The target was a kinase/pyrophosphorylase from Methanobrevibacter.

Target sequence: MSNKTKVTLTLDTDLVDLAKISYPNFSGRMNELLSIDLHAETEESKLMKEIAKLHDELEIKEDKLCDIRKKRSALEGEASNIKEVLSWARNIYERKGVIGLNMLERECKKQKVSFSKIRDILEQEDVAFVNYA

Starting minibinder sequence: SYSEEVDVAGMNDRDILRVARRGLRGRSRRLIRRRARRIRRIMRVFRRLGVRRAIITITVRPKPGYHGDLHNDDHVIVSVVATALN

Modelled complex:
């Protein structure tokens, strides 16, 4: 803006005397100080909003990461329990030549694994199942 | 599914094969013989345990994820379970 406006101000004499010694261009320095002061609150407000937004995004991403880790841990636990039940069942089969379905179901329930999943795996291994009614 | 009650002590290899054939009518000879061998193993264990009467149950079901007809042996799972009656 090429336009400037003259303004009459009442200022402390001591301040004016010091300012005139300190600033080669008093009017230019006053313009600069006003600009800095008026825009600082706007820039501060913009930064505060951006910081708040980043905090919200961080919280969302942390929650998502927590959910992924919980799911992975549960899958790893089930896979380990499946391996243990299969090892136990195969040992019984080698010793006895058959596996009791009721006994297998109780062990699957105890180890919190799917009976149908374990049975399907053992069926494919040609395991003989029996019931004692 | 197919179920048949049997006298465990009286089950010779011909009888075992016959049970497998009845439960797996229309299936390949290889599949029938394989399941007959499983029945023979169970009968041997039951004889040792003193089981006199048993029900042999043969079930044919689709493999996981298969939704078509079950005429092809490659699409089925065959389960054999023997239930001791005494």
């Amino acid at each position: 803006m090429s336009n400037k406006t003259k303004v009459t101000l009442t200022l402390d004499t001591d301040l004016v005397d010091l300012a005139k010694i300190s600033y080669p261009n008093f009017s230019g320095r006053m313009n600069e100080l006003l600009s800095i002061d008026l825009h600082a609150e706007t820039e501060e407000s913009k930064l505060m909003k951006e910081i708040a937004k980043l905090h919200d995004e961080l919280e969302i991403k942390e929650d998502k990461l927590c959910d992924i880790r919980k799911k992975r841990s549960a899958l790893e636990g089930e896979a380990s329990n499946i391996k243990e039940v299969l090892s136990w069942a195969r040992n019984i089969y080698e010793r006895k030549g058959v596996i009791g379905l009721n006994m297998l179901e109780r062990e699957c329930k105890k180890q919190k694994v799917s009976f149908s999943k374990i049975r399907d795996i053992l069926e494919q291994e040609d395991v003989a199942f029996v019931n004692y009614a | 599914s197919y179920s048949e009650e049997v006298d465990v002590a009286g089950m010779n290899d011909r009888d075992i094969l016959r049970v497998a054939r009845r439960g797996l009518r229309g299936r390949s000879r290889r599949l029938i013989r394989r399941r007959a061998r499983r029945i023979r193993r169970i009968m041997r264990v039951f004889r040792r345990l003193g089981v006199r009467r048993a029900i042999i149950t043969i079930t044919v079901r689709p493999k996981p994820g298969y939704h078509g007809d079950l005429h092809n042996d490659d699409h089925v799972i065959v389960s054999v379970v023997a239930t001791a009656l005494n």

Everything said here about structures and binding comes from computational prediction, not from measurement.

## Variant 1: R33E

R33E, on the binder's second helix, strengthened the modelled interaction and became the incumbent. Neither arginine nor glutamate made lasting contact with the target, so any effect was presumably indirect. The binder's Phe46 gained a contact with target Tyr132 while some other contacts were lost. Reversing one charge may have eased repulsion within this arginine-rich helix.

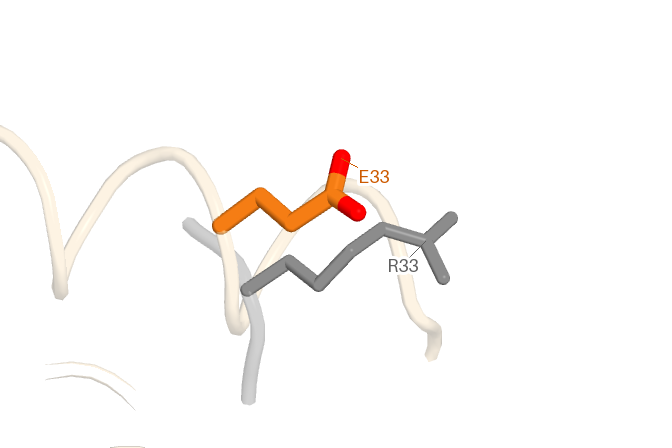
R33E, with no target residue near enough to draw; in the close-ups the old side chain is gray, the new one orange and target residues blue. Here and below, any dashes link polar atoms that lie close in one sampled model; some don't hold up in repeat predictions, and the text doesn't count them.

## Variant 2: R61H

With R61H, on the binder's second strand, the modelled interaction became much weaker. Arg61 had formed salt bridges with target Asp120 and Glu123, despite lying near the target's positive Arg119. Histidine, shorter and mostly neutral, held on to none of them, suggesting that this acidic pair needed a long, positively charged partner.

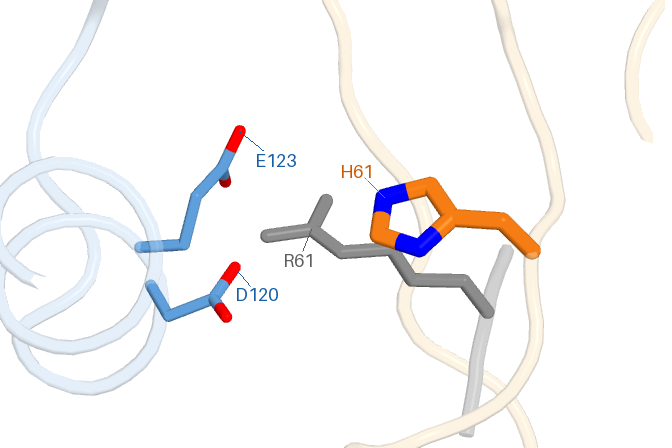
R61H with target Asp120 and Glu123.

## Variant 3: A84R

A84R, on the binder's third strand, weakened the modelled interaction. Like alanine, arginine made a backbone hydrogen bond to target Asn131 and lay against Tyr132. However, the binder's Phe46 lost its own contact with that tyrosine, so the larger side chain may have disturbed the local fit.

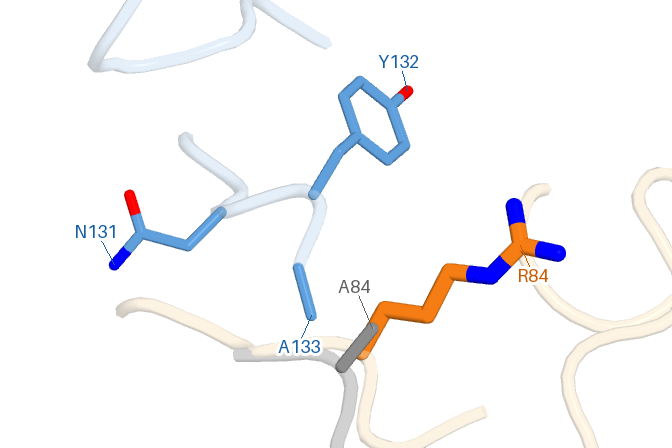
A84R with target Asn131, Tyr132 and Ala133.

## Variant 4: V45T

The modelled interaction was weaker with V45T, in the binder's second helix. Both residues touched target Val98. Threonine has nearly the shape of valine but replaces a methyl with a hydroxyl, probably a poorer match for this hydrophobic neighbour.

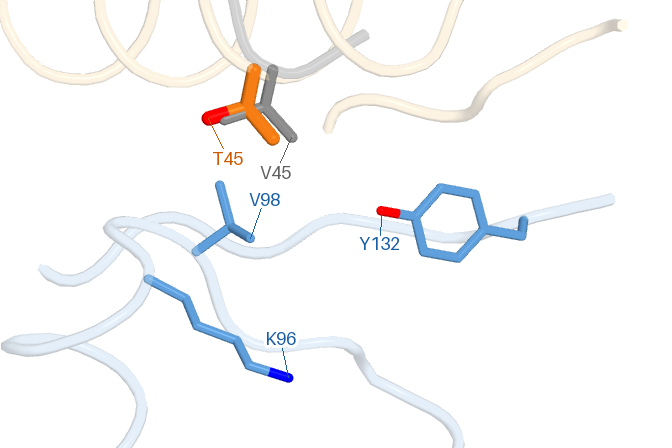
V45T with target Lys96, Val98 and Tyr132.

## Variant 5: A82I

A82I left the modelled interaction essentially unchanged and was not kept. This position on the binder's third strand made backbone hydrogen bonds to target Phe129 and Asn131 with either residue. Such strand pairing uses main-chain atoms, which probably explains why the larger side chain mattered so little.

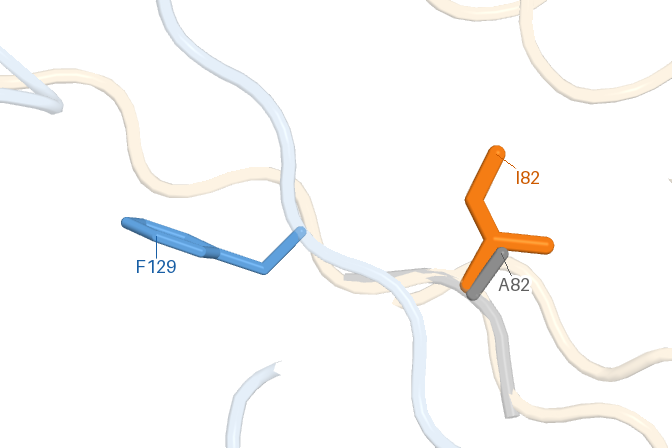
A82I with target Phe129.

## Variant 6: R61Q

R61Q gave a weaker modelled interaction than the incumbent. Glutamine can donate hydrogen bonds, but it made no persistent target contact, and the salt bridges to target Asp120 and Glu123 disappeared. As with histidine, polarity apparently could not substitute for arginine's charge and reach.

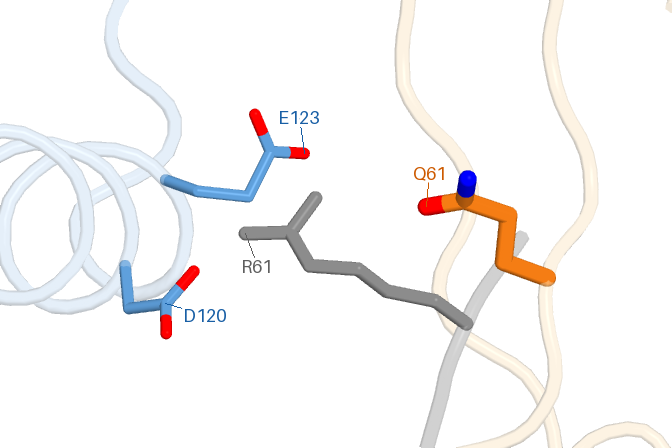
R61Q with target Asp120 and Glu123.

## Variant 7: S79P

S79P, in the binder's third strand, weakened the modelled interaction sharply. Serine had hydrogen-bonded to target Arg119 and Glu123, whereas proline only grazed Glu123. Proline lacks both a hydroxyl and a backbone NH and fits poorly in strands, so lost bonds and a distorted backbone may both have contributed.

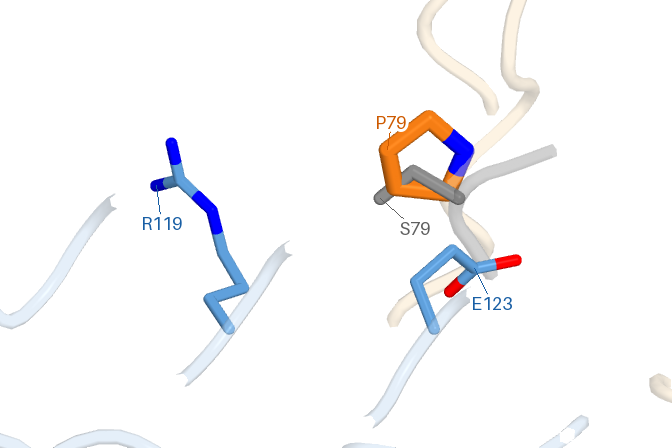
S79P with target Arg119 and Glu123.

## Variant 8: V78I

Under V78I, also on the third strand, the modelled interaction weakened. Both side chains only brushed target Glu123, so their own contacts did not explain the result. Among several shifts elsewhere, the binder's Arg61 lost its salt bridge to Glu123 and its Val80 lost touch with target Ala128.

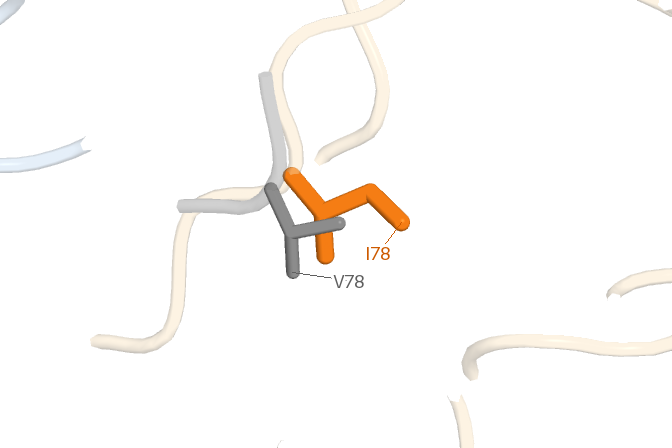
V78I, with no target residue close enough to draw.

## Variant 9: V81W

V81W made the modelled interaction weaker. Valine, on the binder's third strand, had rested against target Leu101; tryptophan reached Arg119 and Phe129 as well. Touching more of the target did not amount to a better fit, perhaps because the bulky indole crowded the site beside the paired strands.

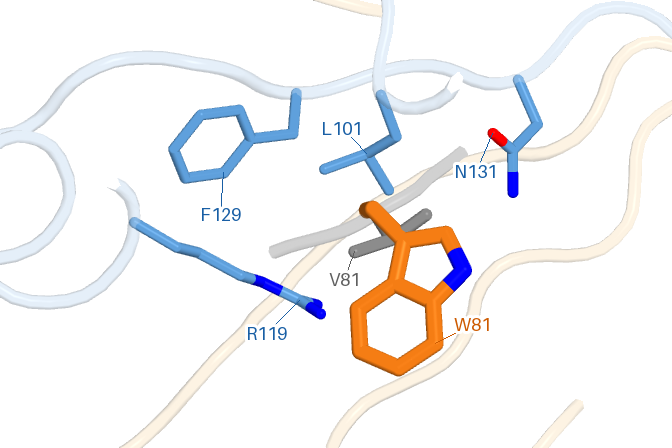
V81W with target Leu101, Arg119, Phe129 and Asn131.

## Variant 10: F46H

A far weaker modelled interaction followed F46H, in the binder's second helix. Phenylalanine had nestled against target Val130 and Tyr132. With histidine the binder could not be placed reliably, so there were no new contacts to interpret. A smaller, more polar ring was probably ill suited to this hydrophobic patch.

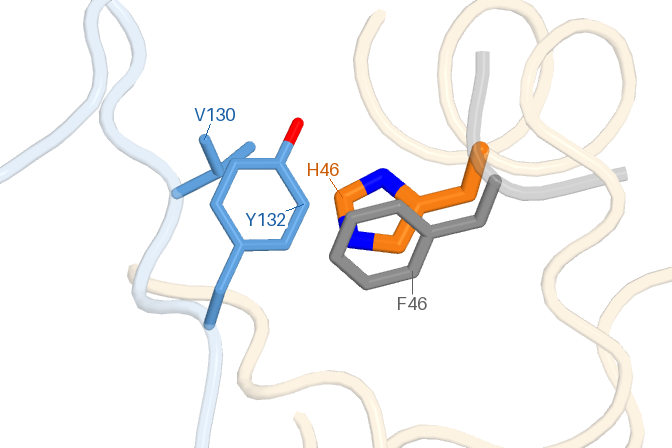
F46H with target Val130 and Tyr132.

## Variant 11: R38K

R38K, on the same helix, weakened the modelled interaction. Arginine had lain against target Asp126, forming a salt bridge and a hydrogen bond to its backbone. Lysine kept the salt bridge and touched target Ala128, but hydrogen-bonded to the backbone of Val127 instead. Charge alone seemed insufficient; arginine's broad guanidinium group may have suited this loop better.

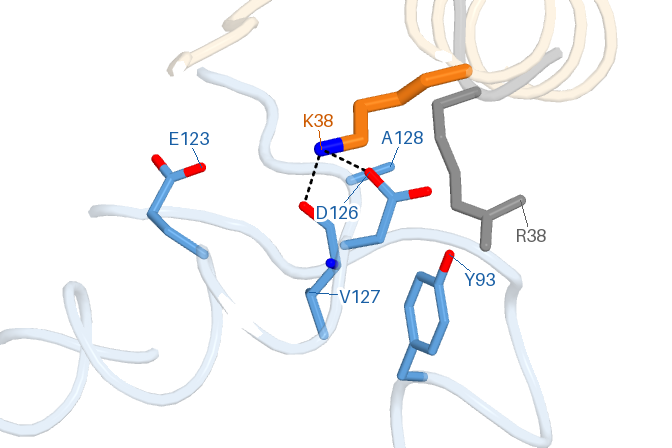
R38K with target Glu123, Asp126, Val127 and Ala128.

## Variant 12: L49E

The modelled interaction grew stronger with L49E, which joined R33E in the new incumbent. Leucine, on the binder's second helix, had simply leaned on target Tyr132. Glutamate preserved that contact and added a hydrogen bond to the tyrosine. The gain plausibly came from combining a short hydrocarbon stem with a polar tip.

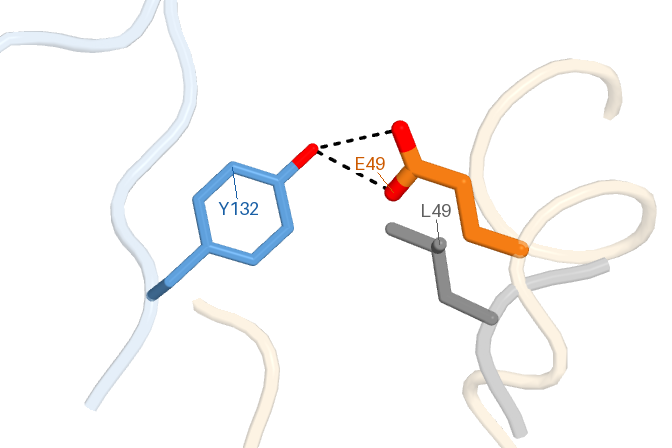
L49E with target Tyr132.

## Variant 13: R38W

R38W left the modelled interaction much weaker. In the current incumbent, Arg38 formed salt bridges with target Glu123 and Asp126 and lay along Asp126, Val127 and Ala128. Tryptophan hydrogen-bonded to Asp126 and still touched Ala128, but lost both salt bridges. Together with the lysine result, this suggested that both the charge and the shape of arginine mattered.

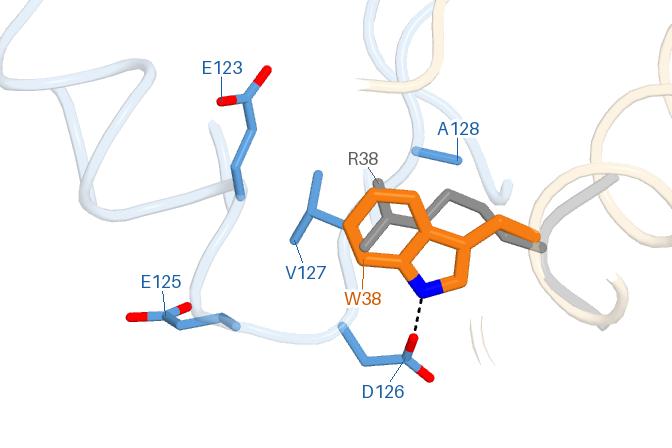
R38W with target Glu123, Asp126, Val127 and Ala128.

## Variant 14: R41Y

R41Y made no appreciable difference to the modelled interaction, and the incumbent stayed. Arginine, on the binder's second helix, had rested against target Tyr93, while tyrosine settled against Gly97 and Val98. One contact patch appeared to compensate for the other, with no clear need for a charge.

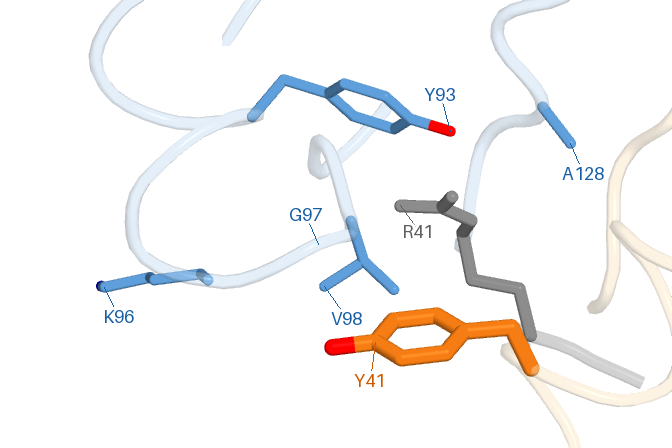
R41Y with target Tyr93, Gly97 and Val98.

## Variant 15: V45I

With V45I the modelled interaction weakened. Isoleucine kept the contact with target Val98 and added Gly97, while the binder's Val81 lost touch with target Phe129. Since threonine had also fared worse, the site seemed to prefer valine's size as well as its nonpolar character.

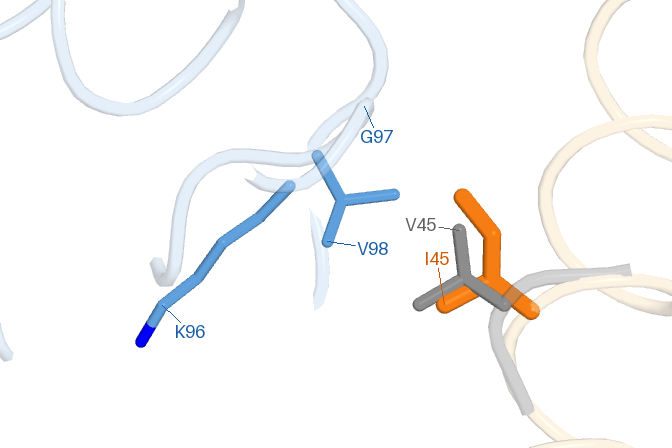
V45I with target Lys96, Gly97 and Val98.

## Variant 16: F46M

F46M produced a weaker modelled interaction. Methionine gave up phenylalanine's contact with target Val130 and only skimmed Tyr132. Neither this flexible hydrophobic chain nor histidine's polar ring had been an adequate replacement, pointing to a need for a broad, nonpolar aromatic face.

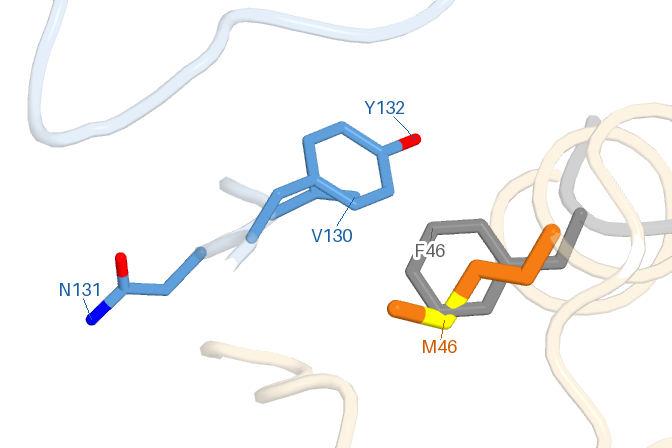
F46M with target Val130, Asn131 and Tyr132.

## Variant 17: R35A

R35A, in the binder's second helix, made the modelled interaction stronger and was added to the incumbent. Arginine had formed a salt bridge with target Asp126, whereas alanine made no sustained contact. That bridge may have been redundant, since the binder's Arg34 and Arg38 also engaged Asp126. Meanwhile binder Arg61 regained a salt bridge to target Glu123 and binder Arg38 lost one, so the contacts did not settle the cause. Alanine's helix preference or reduced charge crowding may have helped.

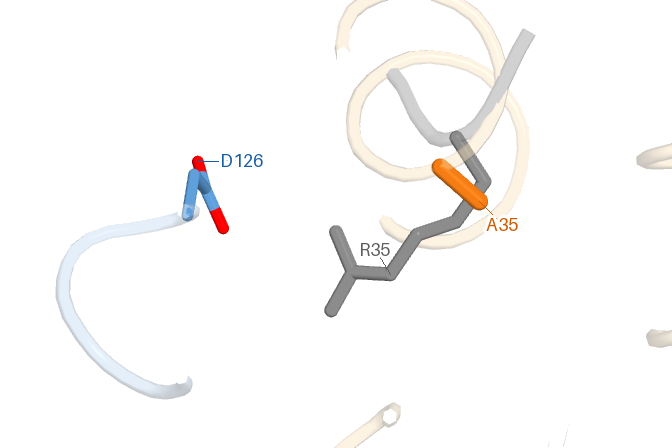
R35A with target Asp126.

## Variant 18: A84S

The modelled interaction held about steady with A84S, which was not adopted. Serine retained alanine's backbone hydrogen bonds to target Asn131 and Ala133 and its contact with Tyr132. An extra hydrogen bond to the Ala133 backbone brought no evident benefit. Given the earlier arginine result, small size seemed to be what counted.

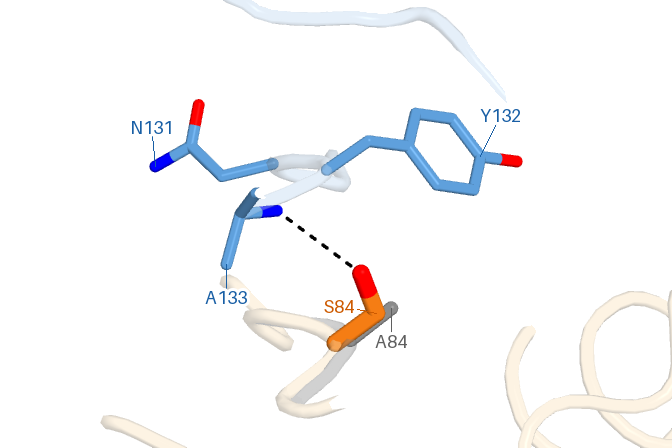
A84S with target Asn131, Tyr132 and Ala133.

## Variant 19: V80D

V80D, in the binder's third strand, weakened the modelled interaction. Valine had only glancing contacts with target Glu123 and Phe129, and aspartate with Phe129 alone, so direct contacts explained little. Aspartate is a poor strand former and may have unsettled the binder's sheet.

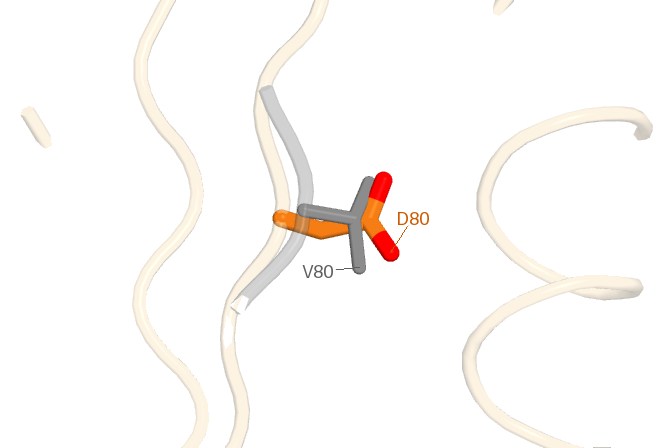
V80D, with no target residue close enough to draw.

## The final design and what the target favored

The best design was variant 17, carrying R33E/R35A/L49E. Its modelled interaction was much stronger than that of the starting design, and its interface was predicted with confidence.

Final sequence: SYSEEVDVAGMNDRDILRVARRGLRGRSRRLIERAARRIRRIMRVFRREGVRRAIITITVRPKPGYHGDLHNDDHVIVSVVATALN

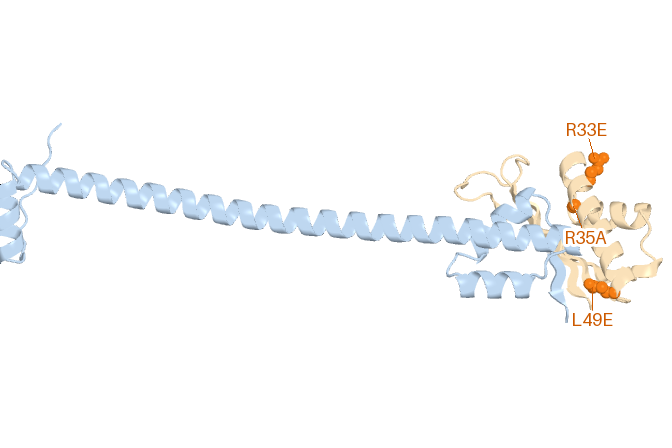
The whole final complex, with the target pale blue, the binder pale orange and the side chains that differ from the start shown as orange spheres.

The predictions favored a binder that paired its third strand with the target's C-terminal strand, using the backbone of binder Ala82 and Ala84 to bond with target Phe129, Asn131 and Ala133. Binder position 82 tolerated isoleucine, position 84 preferred a small residue, and valine was the better choice tested at 78, 80 and 81.

On the binder's helix, they favored compact, nonpolar Val45 against target Val98, aromatic Phe46 against target Val130 and Tyr132, and Glu49 hydrogen-bonding to that tyrosine. Binder Ile42 also met target Ala128 and Val130 but was never varied, and position 41 accepted arginine or tyrosine.

The target's acidic patch of Asp120, Glu123 and Asp126 was best served by arginines at binder positions 38 and 61, with binder Ser79 hydrogen-bonding to target Arg119 and Glu123. Positive charge was not useful everywhere, since the models preferred glutamate at binder position 33 and alanine at 35. They argued against replacing Arg38 or Arg61, putting proline or aspartate into the third strand at 79 or 80, adding polarity at 45 or 46, and enlarging side chains at 45, 81 or 84 merely to reach more of the target.